# Designing a nanobody against a MarR-type domain: a mutant-by-mutant walkthrough

The target is an HTH marR-type domain-containing protein from *Sphingomonas*; domains of this family typically bind DNA. The binder is a nanobody (VHH), numbered sequentially along the chain shown. Structures and outcomes alike are computed, not measured: they are a model's judgement of the interface, and real binding is untested.

Target sequence: MTDEKRQAQDDRDRVIGVRNLIIEVFAANGNLIETGNRLTQPLGITSALWQVLGALGFAEEPLSVPQIARRMGLTRQSVQRNVDLLVERGLVTREPNPRHRRSALMSLTADGRKTLERVDNRHHPLSARIAAAIGDERVADALHVLRQLNAILEETSASADE

Starting nanobody: QVQLVETGGGLVQAGGSLRLSCAASGSTYILNTMGWFRQAPGKEREFVATINLGSGRTYYADSVKGRFTISRDNGKNMVYLQMHSLKPEDTAIYYCAAARYHARDREEWYSYWGQGTQVTVSS

Folding the sequences together gives this model.
């Protein structure tokens, strides 16, 4: 009975800990978007445009709008609008999608890659302050934890479709 | 900033093996891709091999495929190029390169470069 009460309390504490982590992720996202908009405004790049450029910059293959939206936690409508702007500005190019003829694949142009570097450089001083305050090891650990969280969430979505 | 230092070059007979190492230091967590390019005397620098540091996916120039293996040591910020079955045409200065974003064989997409290490393959 005492061991069962201890286990139940430990389970509740673990659930609360995960909930607090999730709440903090939402707050950090809002802060990152606001900060990004301020830092990149002189370049005419919003945080939303920056997220699309970043998704394409790190992707190992061209991505469709739904794939960009899923990777960045954005709506497909928002991503489509931002992709259209980036294509018009010569920063992103469309390619035929062999799997889905009505759903183009996007990739960065050379100018898009240069723009992504310039935008990231605006954030560099803040990133350096964060790295100094938190430390490289803890930054790497946090990245690992967030990747694990995303993998669990993606697995849960795939299982629900079955 | 990021610094890259190559080691392991030298003289080897045709058919021999060498392993090149590249040590990255500084803000290495910003790197997405690392790889190797080479430049033979009187020629332009050419792509050899690259590895995506996130996924571990590798890419090779056709001329080295099956003979060279690129790999990474997790946690040490090291990238290696294991070269086997070396030929005289593999003689070149080998440069380690790194990028903040995904890159394959496009040299202009790599922002960080080492000073190079000489590999000489004798007949």
């Amino acid at each position: 009975m005492t061991d069962e009460k201890r286990q139940a309390q430990d389970d509740r504490d673990r659930v609360i800990g995960v909930r607090n982590l999730i709440i903090e992720v939402f707050a950090a996202n809002g802060n990152l978007i606001e900060t990004g908009n301020r830092l990149t405004q002189p370049l005419g790049i919003t945080s939303a445009l920056w997220q699309v450029l970043g998704a394409l910059g790190f992707a190992e293959e061209p991505l469709s709008v739904p794939q960009i939206a899923r990777r960045m936690g954005l709506t497909r409508q928002s991503v489509q609008r931002n992709v259209d702007l980036l294509v018009e500005r010569g920063l992103v190019t469309r390619e035929p999608n062999p799997r889905h003829r009505r759903s183009a694949l996007m990739s960065l142009t050379a100018d898009g890659r240069k723009t992504l570097e310039r935008v990231d450089n605006r954030h560099h001083p803040l990133s350096a302050r964060i790295a100094a305050a938190i430390g490289d090891e803890r930054v790497a650990d946090a990245l690992h934890v967030l990747r694990q969280l995303n993998a669990i969430l993606e697995e849960t979505s795939a299982s629900a479709d079955e | 900033q990021v610094q890259l230092v190559e080691t392991g070059g030298g003289l080897v007979q045709a058919g021999g093996s060498l392993r090149l190492s590249c040590a990255a230091s500084g803000s290495t967590y910003i790197l997405n891709t690392m790889g190797w390019f080479r430049q033979a005397p009187g020629k332009e620098r050419e792509f050899v091999a690259t590895i995506n540091l996130g996924s571990g996916r590798t890419y090779y120039a056709d001329s080295v495929k099956g003979r060279f293996t690129i790999s990474r040591d997790n946690g040490k910020n090291m990238v290696y190029l294991q070269m086997h079955s070396l030929k005289p045409e593999d003689t070149a200065i080998y440069y380690c390169a790194a990028a903040r974003y995904h890159a394959r064989d496009r040299e202009e997409w790599y922002s960080y470069w080492g000073q190079g290490t000489q590999v000489t393959v004798s007949s």

In the starting model, the nanobody's third loop (CDR3) does most of the work. Its Y101 lies against the target's G57, F58, R113, L116 and D120, with a hydrogen bond to D120. R100 forms a salt bridge with D120 and a hydrogen bond to N121. H102 pairs backbone to backbone with G57, covers F58, A59 and E60, and its backbone also bonds to R113. W109 rests on R113 and bonds to it through its own backbone. From CDR2, N52, S55 and R57 all meet E60. From CDR1, N32 touches F58 and Y29 touches D136. The target surface is therefore mixed: a greasy patch around F58 and L116, with acids on either side.

Each mutant below is compared with the template, meaning the best design up to that point.

## 1. R100N/E107A

Both replacements are in CDR3. R100 held the salt bridge with the target's D120 and the hydrogen bond to N121, while E107 had no steady contact. This mutant outperformed the starting design in silico and became the new template, carrying both replacements forward. N100 made only slight contact with F58, and A107 touched nothing steadily. Elsewhere, S27 gained a hydrogen bond to D136 and Y29 moved from D136 to A140. The contacts don't explain the gain, since a salt bridge was lost, and the two replacements can't be separated.

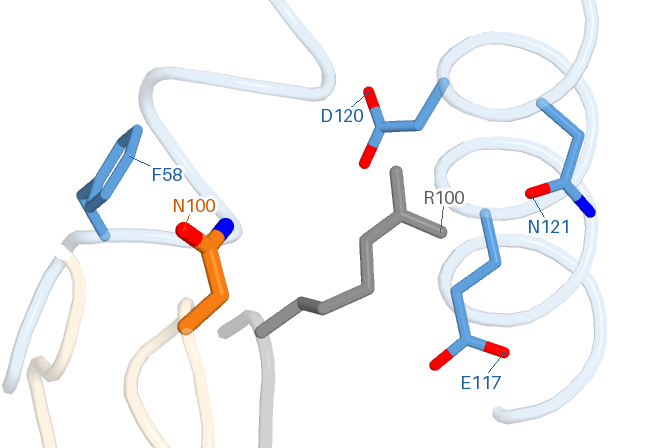
R100N with the target's F58, E117, D120 and N121; the old side chain is gray, the new one orange and the target's residues blue. Here and below, any dashes link polar atoms that lie close in one sampled model; a bond that most other predictions lack is treated as absent in the text.

## 2. N32Y/N100R

N32, in CDR1, grazed the target's F58, as did N100 in CDR3. The second replacement restores the arginine of the starting design. The modelled interface deteriorated sharply, so the template stayed as it was. The model gave no dependable placement for the complex, so no new contacts can be read. One possibility is that the much larger tyrosine is poorly tolerated at position 32, but this pair can't show which replacement did the harm.

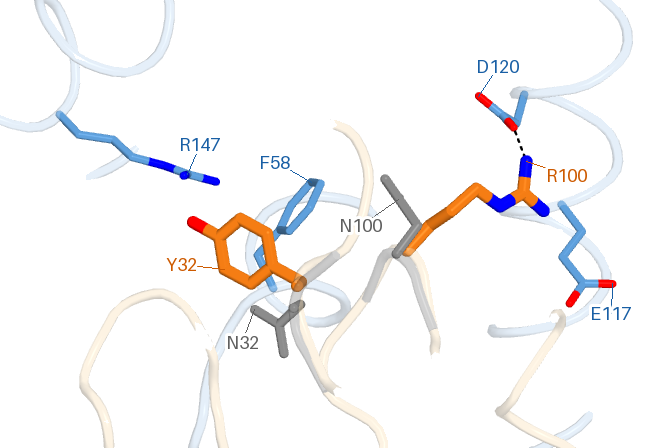
N100R and N32Y with the target's F58, E117, D120 and R147.

## 3. S27N/N32S/Y101K/E108S

S27 was hydrogen-bonded to the target's D136, N32 brushed F58, and E108 sat lightly against E117. Y101 was the central residue, lying over G57, F58, R113, L116 and D120 and hydrogen-bonded to D120. By the model, this mutant was far less likely to bind, and the template was kept. Its docking was too uncertain to interpret. Lysine could suit the acidic D120, but it has no aromatic ring to cover F58 and L116, which may be part of the problem. With four replacements, the blame stays shared.

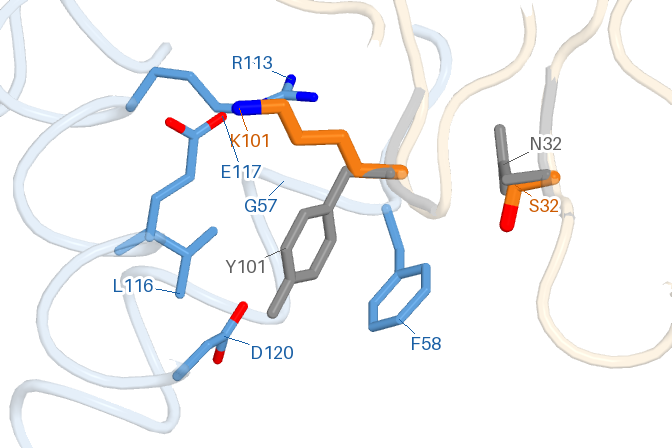
Y101K and N32S, laid onto the earlier design's pose, with the target's G57, F58, R113, L116, E117 and D120.

## 4. H102G

This single replacement strips the side chain from H102, which covered the target's F58, A59 and E60 while its backbone bonded to G57 and R113. It was predicted to diminish binding, and the template stood. G102 kept both backbone links but had no side chain to cover the three neighbours. N32 now rested on F58 and T33 bonded to E60, while S27 lost D136 and S55 lost E60. In this setting of the loop, the lost side-chain contact is a likely reason.

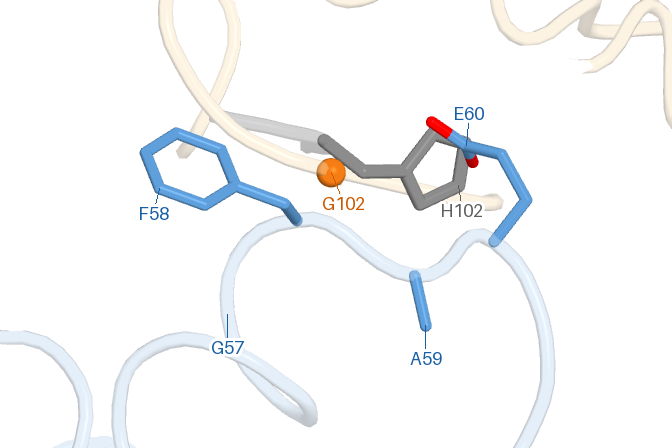
H102G with the target's G57, F58, A59 and E60.

## 5. N52E/R57D/H102K/W109E

In CDR2, N52 lay against the target's E60 and R57 formed a salt bridge with E61. In CDR3, H102 covered F58, A59 and E60, and W109 packed on R113. The mutant underperformed the template by a wide margin in silico, and none of its replacements were kept. The complex had no trustworthy arrangement. Two new acids in CDR2, near the target's own E60 and E61, would be expected to repel, though the separate effects are unknown.

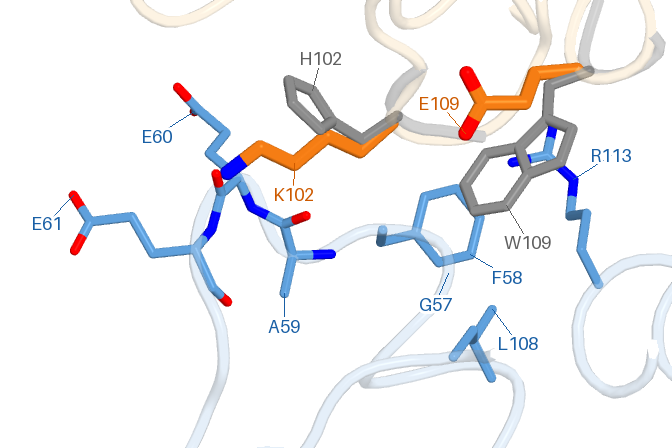
H102K and W109E, laid onto the earlier design's pose, with the target's G57, F58, A59, E60, E61, L108 and R113.

## 6. Y29M/N52S/S55D/R106S

Y29 sat on the target's V139 and A140, N52 lay against E60, S55 was hydrogen-bonded to E60, and R106 grazed A110. These replacements were predicted to diminish binding severely, leaving the template unchanged. No reliable pose came out of the prediction. S55D sets a negative charge beside the negative E60, a plausible source of trouble, but three other changes came with it.

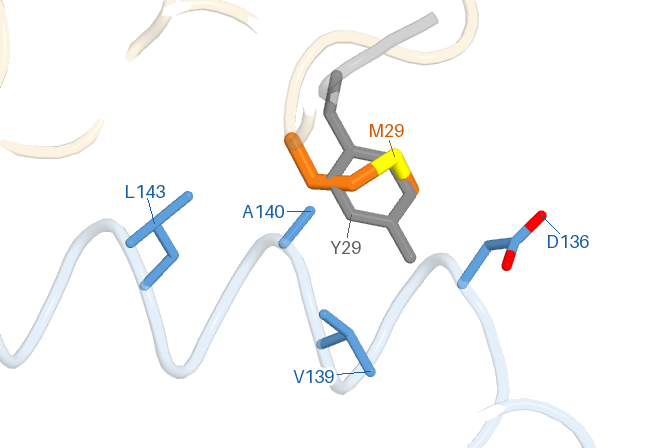
Y29M with the target's D136, V139, A140 and L143.

## 7. S55N/E108Q

S55 donated or accepted a hydrogen bond with the target's E60, and E108 lay lightly against E117. The modelled interface became much worse, and the template was retained. Again the model could not settle on a placement. Asparagine can also hydrogen-bond, so its greater size is the more likely objection at position 55. E108Q removes a negative charge near an acid, which gives no obvious reason for a loss.

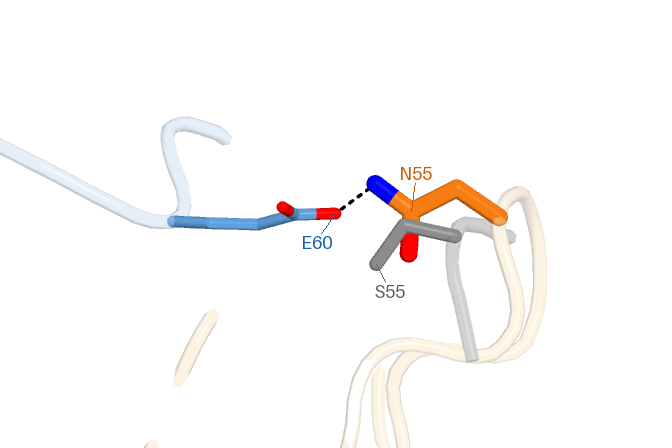
S55N with the target's E60.

## 8. N32Y

Here the replacement at position 32 was tried alone. N32 had only a slight contact with the target's F58. The mutant was much less likely to bind, by the model, and the template held. The predicted complex was again too unsure to read. Because nothing else changed, N32Y was enough by itself to spoil the prediction in this template. Tyrosine's bulk is the simplest suspect.

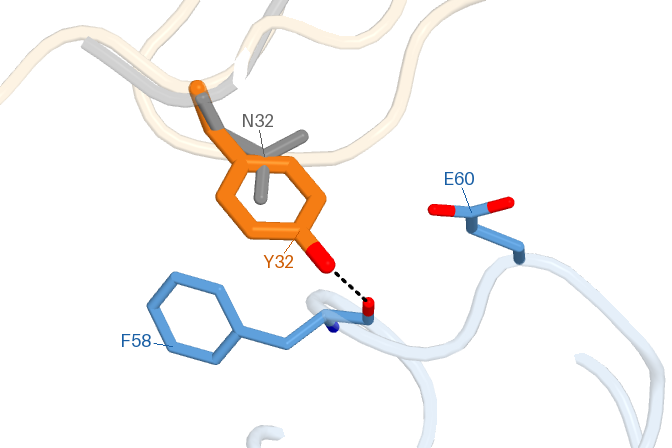
N32Y with the target's F58 and E60.

## 9. G54E

The binder's G54, in CDR2, had no steady contact with the target. Replacing it with glutamate was predicted to boost binding, so E54 joined the template. The new side chain came just within reach of the target's R147. Opposite charges make that a sensible pairing, although the contact is slight and may not account for the whole gain.

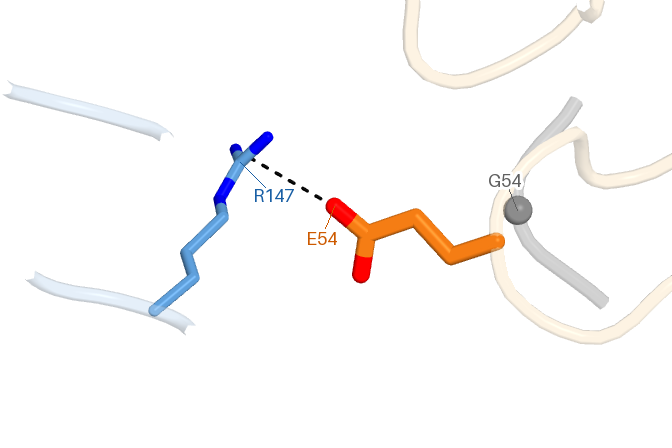
G54E with the target's R147.

## 10. N32Y/E54Y/R57N/Y101K

N32 grazed the target's F58 and E54 grazed R147. R57 lay on E60 and formed a salt bridge with E61, while Y101 covered G57, F58, R113, L116 and D120 and bonded to D120. The mutant fell far behind the template in silico, so all four replacements were dropped. No stable docking was predicted. R57N gives up a positive charge facing two acids, and Y101K gives up an aromatic ring; either could hurt, but neither was isolated.

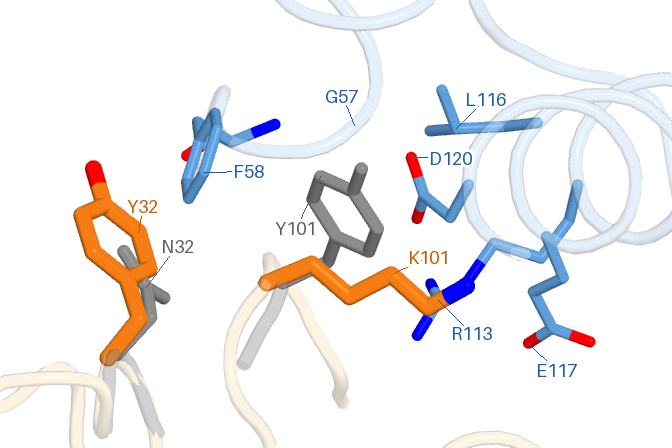
Y101K and N32Y, laid onto the earlier design's pose, with the target's G57, F58, R113, L116, E117 and D120.

## 11. N32Y

The same single replacement was now tested with E54 in the template. N32 still only skimmed the target's F58. Binding was predicted to diminish, plainly but less drastically than before, and the template stayed put. This time the pose was readable: Y32 lay on F58 and its side chain hydrogen-bonded to that residue's backbone. N52 also gained a hydrogen bond to E60, while Y29 lost L143. On contacts alone this looks like an improvement, so they don't explain the drop.

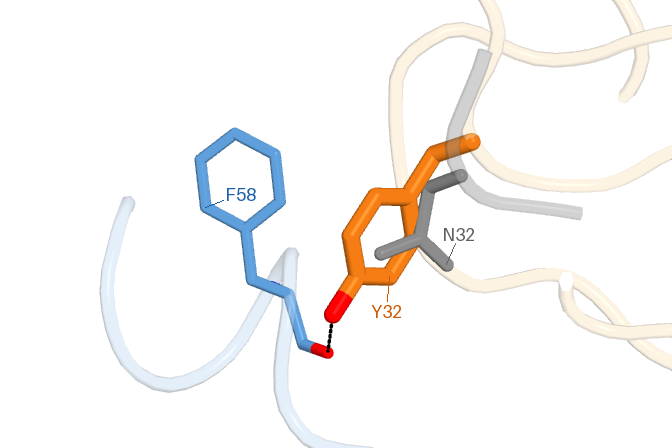
N32Y with the target's F58.

## 12. S27Y/N52K/S55R/Y101W

S27 was hydrogen-bonded to the target's D136, N52 lay against E60, and S55 was hydrogen-bonded to E60. Y101 spanned G57, F58, R113, L116 and D120, with its bond to D120. The modelled interface deteriorated heavily, and the template survived. The model offered no firm pose. The new positive charges should have suited E60, so charge isn't the obvious fault. All four side chains are larger than those they replaced, and crowding is a reasonable guess.

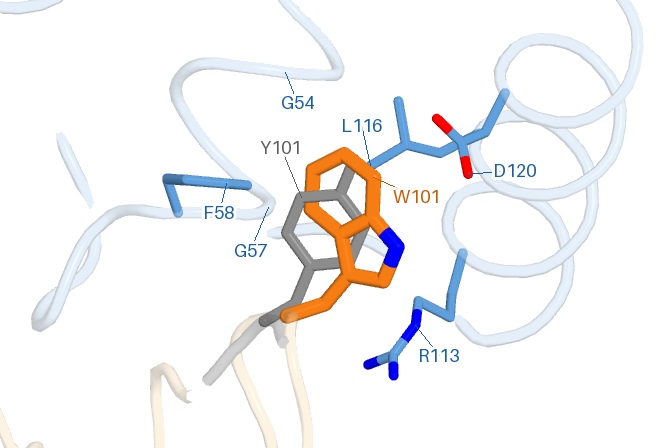
Y101W with the target's G54, G57, F58, R113, L116 and D120.

## 13. Y59N/N100R/H102G/R104K

Y59, in CDR2, was hydrogen-bonded to the target's E60. N100 barely met F58, H102 covered F58, A59 and E60 besides its backbone bonds to G57 and R113, and R104 had no steady contact. This mutant outperformed the template in silico, and all four replacements were carried forward. The whole binder shifted. N59 kept a bond to E60, R100 reached E117 and N121, and G102 kept its backbone pairing with G57. K104 lay on E60 and E61, with a salt bridge to E61. Y101 added E117, while R106 gained P62 and a salt bridge with E95; S27 and Y29 lost their earlier contacts. More positive charge meeting acids probably helped, but no single replacement can claim the credit.

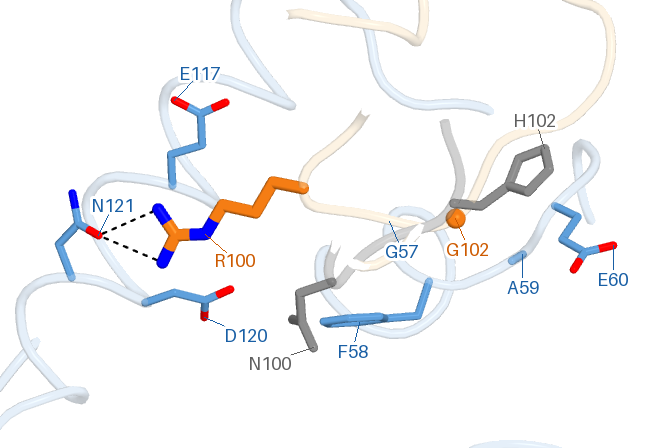
H102G and N100R with the target's G57, F58, A59, E60, E117, D120 and N121.

## 14. G102Q

G102 now made only its backbone pairing with the target's G57. Putting glutamine there made the mutant less likely to bind, by the model, and G102 was kept. Q102 retained the pairing, lay on A59 and E60, and added a backbone bond to R113. But the pose shifted: N59 lost E60, R100 lost its bond to N121, and Y101 lost E117, while S27 and Y29 returned to D136. The added side chain probably cost more around it than it gained locally.

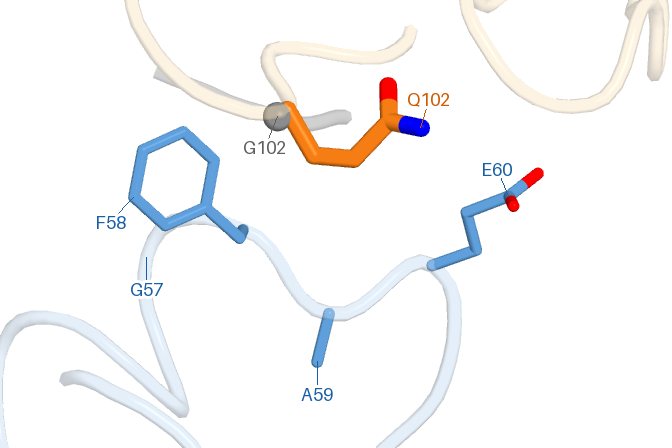
G102Q with the target's G57, F58, A59 and E60.

## 15. Y29G/N52R/R57K/R100Q

Y29 lay on the target's H124, N52 just touched E60, R57 formed a salt bridge with E60, and R100 packed on E117 and bonded to N121. The mutant greatly underperformed the template in silico and was set aside. Its pose was not dependable. R57K keeps the positive charge, so charge loss can't be the fault there. Y29G removes a ring and R100Q a charge near E117, either of which may matter.

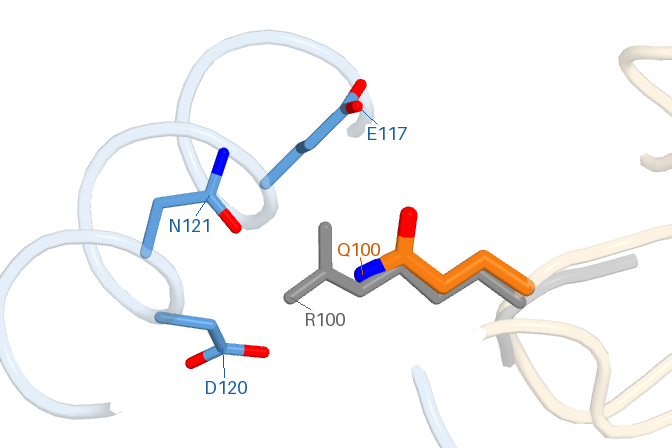
R100Q with the target's E117, D120 and N121.

## 16. K104L

K104 lay along the target's E60 and E61, with a salt bridge to E61. Swapping it for leucine was predicted to diminish binding severely, so K104 remained. L104 had only a faint contact with E60. The pose moved too: N59 lost E60, Y101 lost E117 and R106 lost P62, though G102 gained a backbone bond to R113. An uncharged, greasy side chain can't answer two acids, which fits this large, isolated loss.

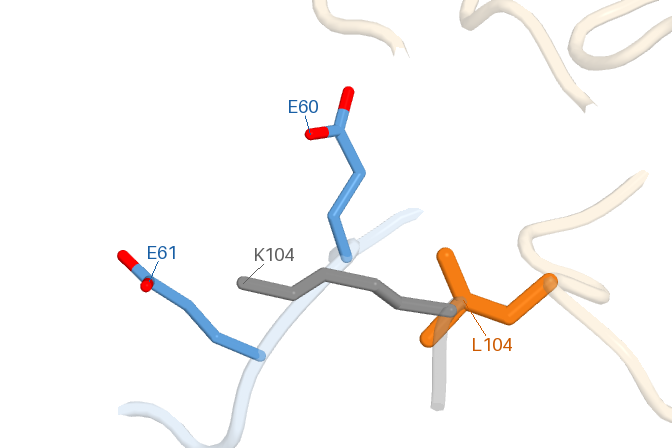
K104L with the target's E60 and E61.

## 17. R57D/Y101L

R57 held a salt bridge with the target's E60. Y101 covered G57, F58, L116, E117 and D120, and its side chain bonded to D120 and to the backbone of L116. The modelled interface collapsed, and the template was left intact. No credible placement emerged. Aspartate would face E60 with like charge, and leucine has neither ring nor hydroxyl, so both changes are suspect.

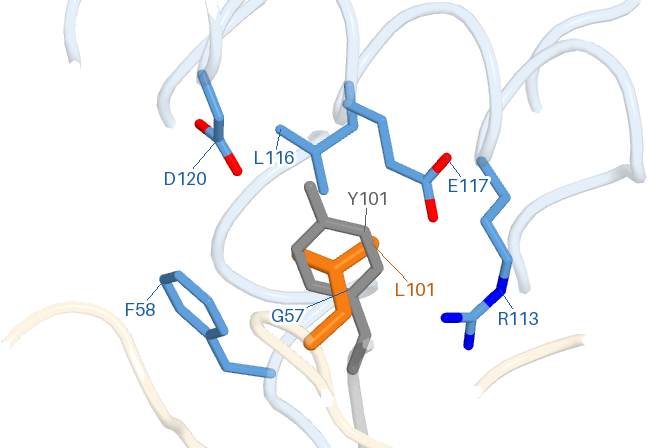
Y101L with the target's G57, F58, R113, L116, E117 and D120.

## The final design

The best design is the mutant from trial 13. It differs from the start by G54E, Y59N, H102G, R104K and E107A; position 100 is arginine again. It is predicted to bind far better than the start, with moderate confidence in its interface.

Final nanobody: QVQLVETGGGLVQAGGSLRLSCAASGSTYILNTMGWFRQAPGKEREFVATINLESGRTNYADSVKGRFTISRDNGKNMVYLQMHSLKPEDTAIYYCAAARYGAKDRAEWYSYWGQGTQVTVSS

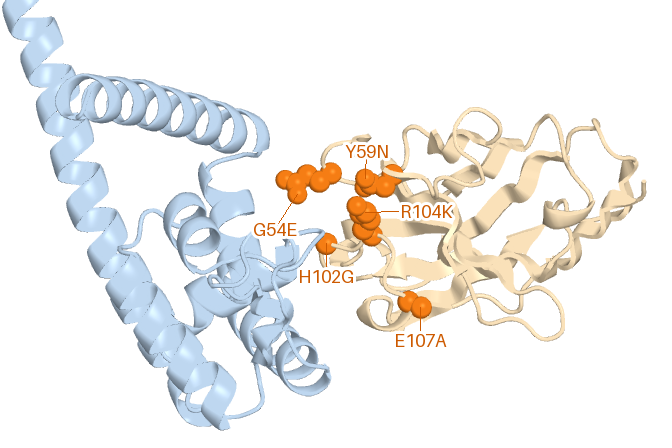
The whole final complex, with the target pale blue, the binder pale orange and the side chains that differ from the start as orange spheres.

## What this target wants from a binder

The predictions favor an aromatic anchor with positive charges around it. Binder Y101 is the anchor, over the target's G57, F58, L116, E117 and D120. Lysine, tryptophan and leucine all failed there, though always alongside other changes, so keeping tyrosine is the cautious choice.

The target's E60 and E61 call for positive charge. K104 has the clearest support, because leucine alone caused a large predicted loss. R57 also belongs here: aspartate, asparagine and even lysine appeared only in failed combinations. R106, paired with E95, and R100, near E117 and N121, fit the same pattern in the final pose, but arginine at 100 was not favored in every setting. W109 adds broad contact across E60, E61, P62, S107 and R113.

Some positions favor restraint. N32 should stay small, since tyrosine alone lost in two templates. S55 beside E60 is best left as serine, with the caveat that its replacements were never tested alone. Position 102 depends on the pose: histidine beat glycine early on, and glycine beat glutamine later. At position 54, glutamate near R147 was favored on its own.

Above all, avoid new acids facing E60 and E61, avoid greasy side chains where a salt bridge is needed, and don't assume that an added contact means a better predicted interface.